Q: What is the target, and where does the binder sit on it?

A: It is a sigma factor from Eubacteriales, possibly just one domain. The binder, a nanobody, is modelled against a mostly helical surface that mixes hydrophobic and charged side chains. All structures and outcomes here are computed, and none has been confirmed by experiment.

Q: The target sequence is: MGYSQSALVEGIKNKDVLAYEYMINKYTKTIYCLAYNILCQSLNREDIEECVSDVFLDAWVKINDFDQEKGNFRTWLLILTKCKALIYKRKKVLQMLLLSKD

The starting nanobody is: EVQLVESGGGLVQPGGSLRLSCAASGRTSSTIAMGWYRQAPGKGRELVAGILARNGATGYADSVKGRFTISRDNAKNTLYLQMNSLRPEDTAVYYCAFLVRLPYGGFFRVITYWGQGTLVTVSS

How do they meet?

A: Numbering runs sequentially along each chain, without an antibody scheme. The binder's CDR2 lies against target Tyr20, Leu57 and Trp60, its CDR3 reaches target Glu21, Ile24 and Val52, and its framework meets target Asp16 through Leu18.

Q: Does Arg109Lys with Ile111Val tend to improve or spoil binding?

A: The pair is predicted to do neither. Before and after these conservative CDR3 mutations, position 109 only grazes target Asn25, and 111 grazes target Glu21. The starting design stays.

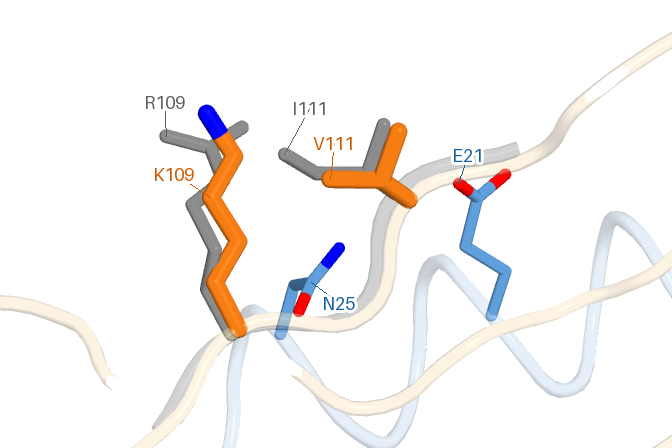
Binder Arg109Lys and Ile111Val near target Glu21 and Asn25, with old side chains gray, new ones orange and target residues blue. Here and below, any dashes link polar atoms that lie close in one sampled model; a bond that most other predictions lack is treated as absent in the text.

Q: True or false: Gly56Asp with Phe107Gly would outperform the starting design.

A: True, it is predicted to bind better, and both mutations carry forward. In CDR3, Phe107's packing against target Lys29 and Tyr32 gives way to a hydrogen bond from the glycine backbone to target Glu49. Position 56 in CDR2 has no lasting contact either way. Glycine may let the loop settle differently, but neither mutation can be credited alone.

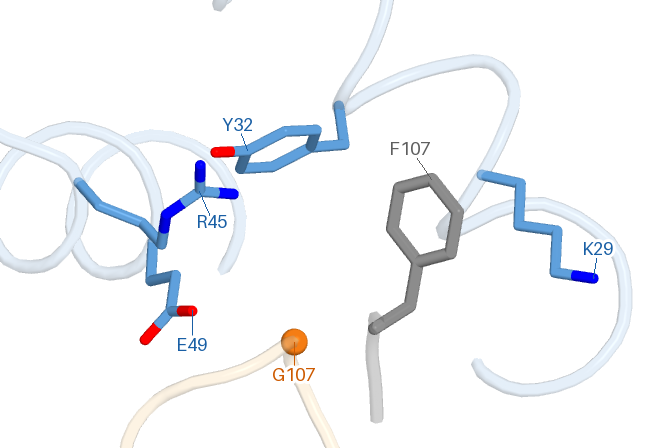
Binder Phe107Gly with target Lys29, Tyr32, Arg45 and Glu49.

Q: Does Arg54Lys with Val110Leu leave binding unchanged?

A: No, predicted binding drops sharply, and the pair is discarded. In CDR2, lysine loses arginine's salt bridge to target Asp54 and its packing on target Leu57. In CDR3, the larger Leu110 still meets target Ile24. Either mutation could be responsible.

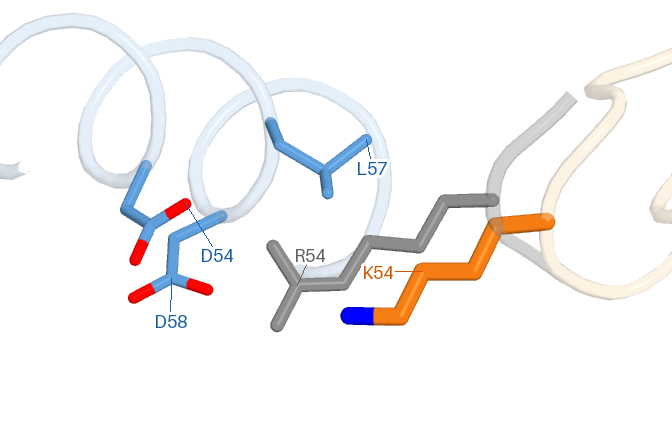
Binder Arg54Lys with target Asp54, Leu57 and Asp58.

Q: Does Gly106Leu help or hurt?

A: Neither, by the prediction, so glycine stays. This CDR3 position gives up a backbone hydrogen bond to target Glu49, and leucine only brushes that residue and target Arg45. The bond seems dispensable.

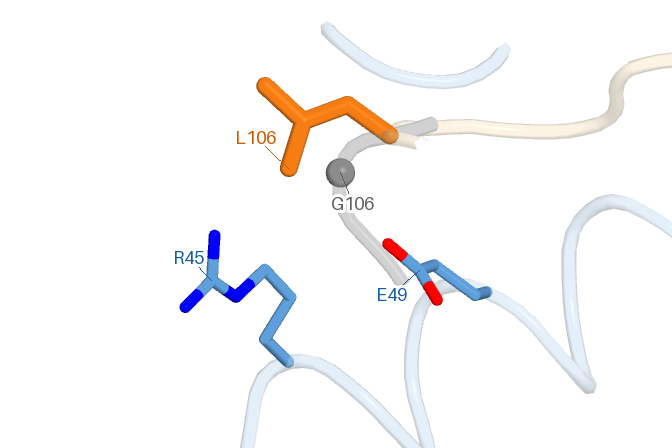
Binder Gly106Leu with target Arg45 and Glu49.

Q: True or false: Gly106Tyr would beat the best design so far.

A: False, the two are predicted to tie. Tyrosine rests against target Arg45 in place of the backbone bond to target Glu49. The exchange brings no clear benefit and is not kept.

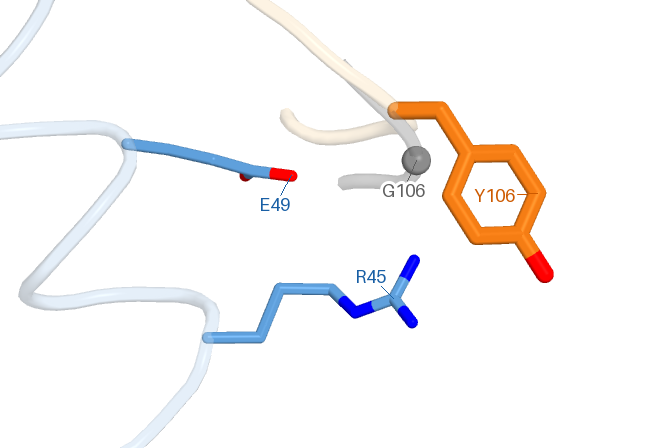
Binder Gly106Tyr with target Arg45 and Glu49.

Q: Is binding unchanged by Phe108Asp?

A: No, modelled binding falls steeply, so phenylalanine stays. Its ring reaches from CDR3 to target Ile24, Val52, Ser53 and Phe56, whereas aspartate holds no stable contact. This largely hydrophobic patch probably suits a ring much better than a small charged group that is costly to bury.

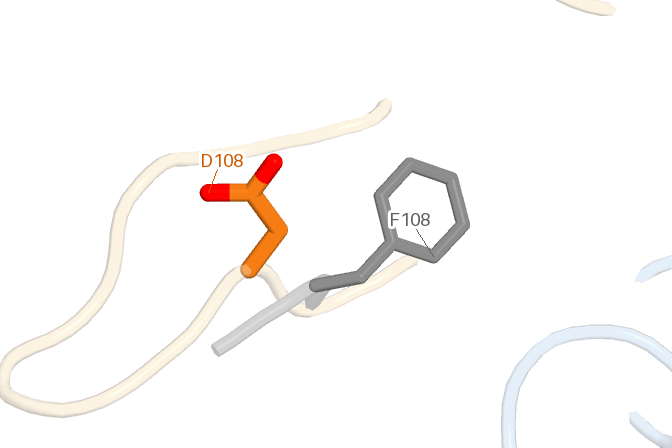
Binder Phe108Asp, with the old binder laid onto the new pose and no target residue close enough to draw.

Q: Does Asn55Arg tend to strengthen or weaken binding?

A: It is expected to do neither, and is left out. In CDR2, asparagine skims target Val61, while the longer arginine lies against target Leu57 and Val61. Added contact does not necessarily make a better design.

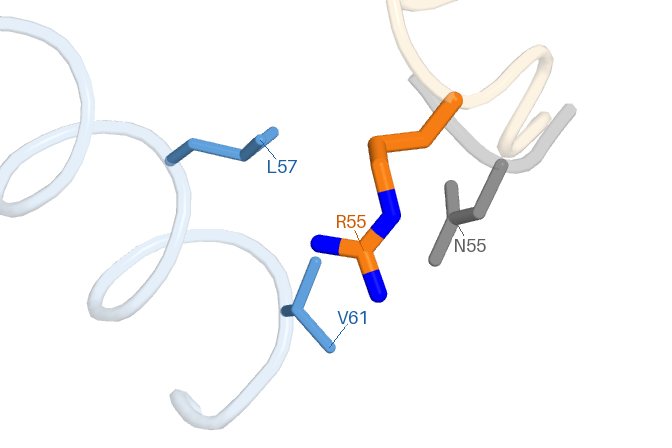
Binder Asn55Arg with target Leu57 and Val61.

Q: True or false: Arg54Leu would outperform the best design so far.

A: True, predicted binding improves, and Leu54 is kept. The salt bridge to target Asp54 disappears, and leucine only lightly touches target Leu57 and Val61. A nonpolar side chain may suit those neighbours, though the contacts do not really explain the gain. Losing that bridge is therefore an unconvincing explanation for the earlier Arg54Lys and Val110Leu result.

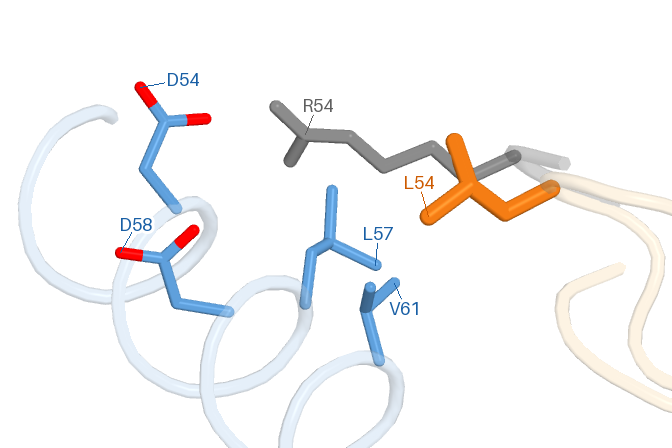
Binder Arg54Leu with target Asp54, Leu57, Asp58 and Val61.

Q: Does Asn55Asp with Val110Leu leave binding as it is?

A: No, computed binding is far worse, and neither is kept. Asp55 loses the faint contact with target Val61. Leu110 holds target Ile24 but trades target Glu21 for Phe56, and contacts shift elsewhere. Val110Leu appears in both this design and the poor one with Lys54, hinting that leucine fits badly, but no design isolates it.

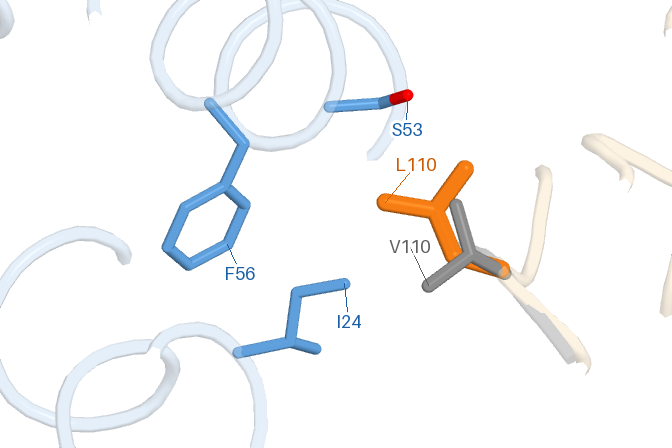
Binder Val110Leu with target Ile24, Ser53 and Phe56, the old binder laid onto the new pose.

Q: Does Ile32Trp with Gly107Phe improve or spoil binding?

A: The prediction suggests neither, so both are set aside. In CDR1, Ile32 meets target Trp60, while tryptophan also reaches target Ile24, Ser53 and Leu57. Phe107 exchanges the backbone bond to target Glu49 for packing on target Tyr32. A gain at one position might mask a loss at the other.

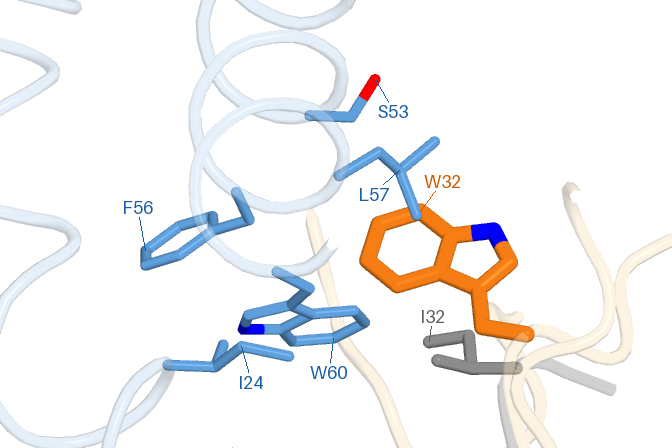
Binder Ile32Trp with target Ile24, Ser53, Phe56, Leu57 and Trp60.

Q: True or false: Ile32Tyr would bind better than the best design so far.

A: True, it is predicted to, and it carries forward. Tyrosine keeps the contact with target Trp60, adds target Ile24 and Leu57, and hydrogen bonds to target Ser53. Its ring plausibly covers the hydrophobic surface while its hydroxyl finds a polar partner.

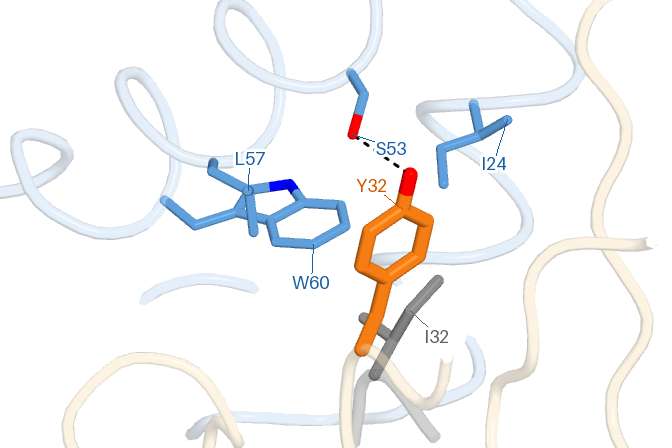
Binder Ile32Tyr with target Ile24, Ser53, Leu57 and Trp60.

Q: Does Ala33Leu leave binding unchanged?

A: Yes, predicted binding is about the same, and alanine stays. Leucine extends this CDR1 contact from target Tyr20 to Lys15 and Val17 as well. However, binder Leu52 shifts from target Tyr20 to Lys15, so the packing may simply be redistributed.

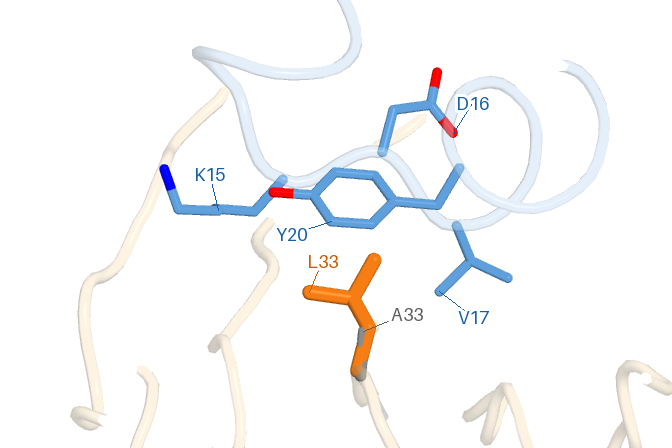
Binder Ala33Leu with target Lys15, Asp16, Val17 and Tyr20.

Q: Does Leu99Ala tend to help or harm binding?

A: It is predicted to harm it greatly, and is dropped. Leu99 in CDR3 sits against target Tyr20 and Glu21, whereas alanine scarcely reaches target Val17. Binder Ala33 and Leu52 also lose target Tyr20, suggesting that Leu99 supports the surrounding packing.

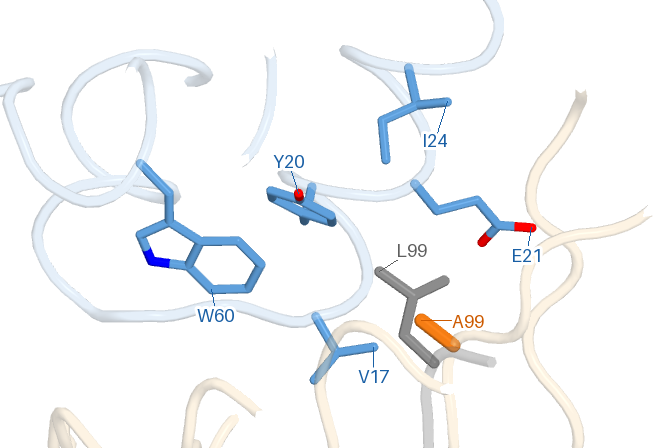
Binder Leu99Ala with target Val17, Tyr20, Glu21, Ile24 and Trp60.

Q: True or false: Ile111Val alone would outperform the best design so far.

A: False, the prediction is a tie, so isoleucine remains. Both residues just graze target Glu21, so shortening the side chain probably removes little from the interface.

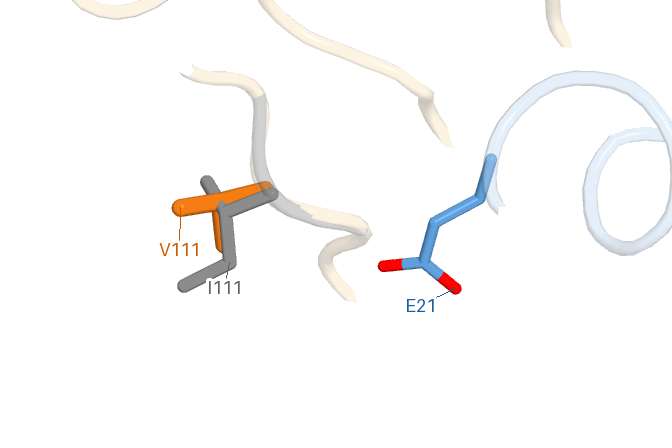
Binder Ile111Val with target Glu21.

Q: Does binding stay the same with Leu99Thr?

A: No, it is expected to be much weaker, and leucine stays. Threonine loses the packing on target Tyr20 and only skims target Val17 and Glu21, while binder Tyr32 loses target Leu57 and Trp60. Like alanine, threonine seems too short to fill leucine's space.

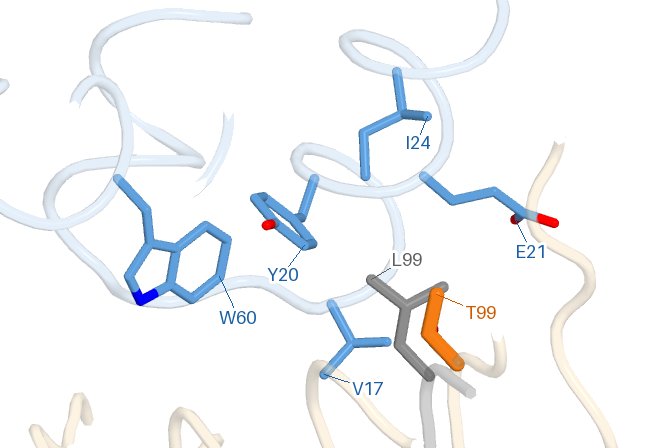
Binder Leu99Thr with target Val17, Tyr20, Glu21, Ile24 and Trp60.

Q: Does Leu52Gln with Arg101His improve or spoil binding?

A: The pair spoils predicted binding badly and is discarded. In CDR2, leucine's packing against target Tyr20 and Trp60 gives way to a hydrogen bond to that tyrosine. In CDR3, histidine loses arginine's salt bridge to target Glu50. Either loss, or both, could account for the drop.

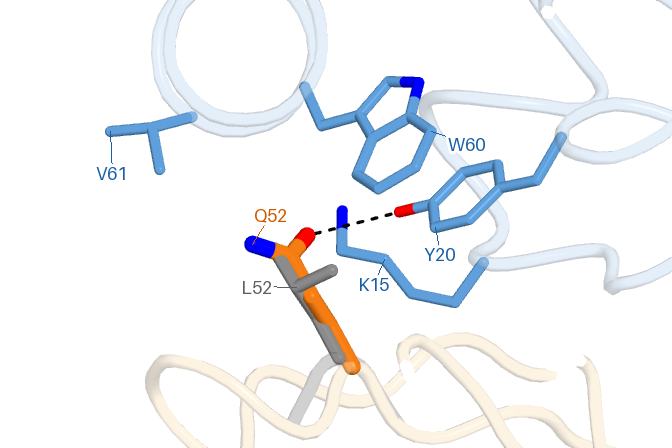
Binder Leu52Gln with target Lys15, Tyr20, Trp60 and Val61.

Q: True or false: Ile111Leu would beat the best design so far.

A: False, modelled binding is about level, and it is not kept. Like isoleucine and valine, leucine hardly touches target Glu21, which may explain why they are interchangeable here.

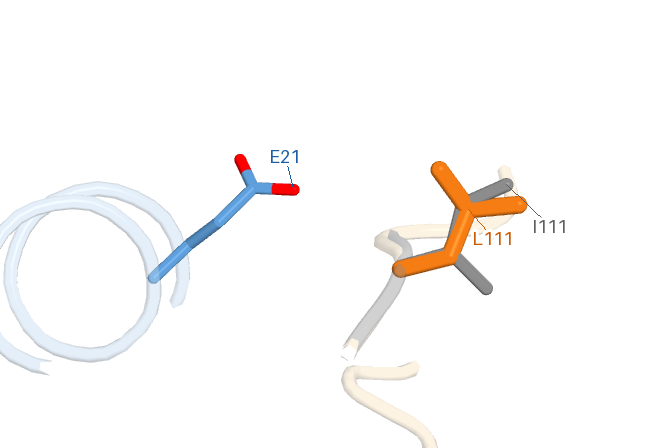
Binder Ile111Leu with target Glu21.

Q: Does Gly107Arg leave binding unchanged?

A: Yes, it is essentially unchanged in the prediction, so glycine stays. Gly107 by now only brushes target Arg45 and Glu49, and arginine grazes that glutamate without a salt bridge. New backbone bonds from binder Gly106 and Phe108 bring no evident advantage.

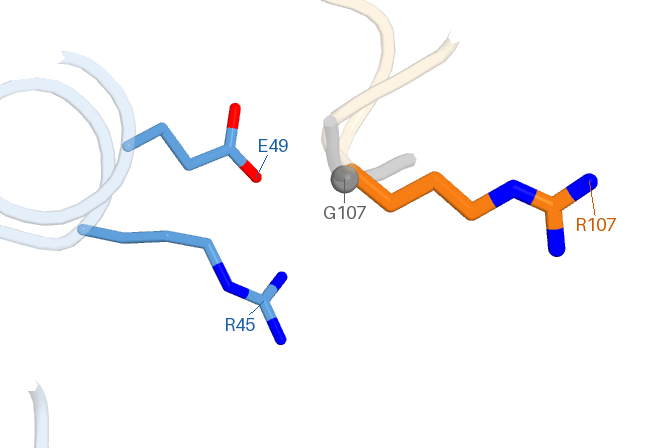
Binder Gly107Arg with target Arg45 and Glu49.

Q: Which design is best overall?

A: The one carrying Ile32Tyr, Arg54Leu, Gly56Asp and Phe107Gly. It is predicted to bind far better than the start, with a confidently modelled interface.

Its sequence is: EVQLVESGGGLVQPGGSLRLSCAASGRTSSTYAMGWYRQAPGKGRELVAGILALNDATGYADSVKGRFTISRDNAKNTLYLQMNSLRPEDTAVYYCAFLVRLPYGGGFRVITYWGQGTLVTVSS

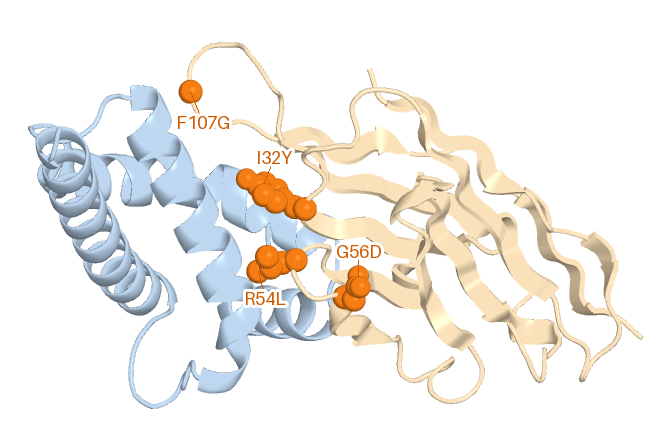
The final complex, with the target pale blue, the binder pale orange and side chains that differ from the start as orange spheres.

Q: What does this target want from a binder?

A: The predictions favor hydrophobic cover of its helices: an aromatic ring at binder 108 against target Ile24, Val52 and Phe56, leucine at 99 against target Tyr20, and tyrosine at 32, which combines packing with a hydrogen bond to target Ser53. They also prefer leucine to arginine at 54, beside target Leu57. Binder Tyr37 and Thr112 supply hydrogen bonds, though no mutation tests them.

They argue against aspartate at binder 108 and short side chains at 99. Binder Leu52, Arg101 and Val110 look worth preserving, on the weaker evidence of paired mutations. Larger side chains at binder 33, 55, 106 or 107, and conservative swaps at 109 or 111, show no predicted gain.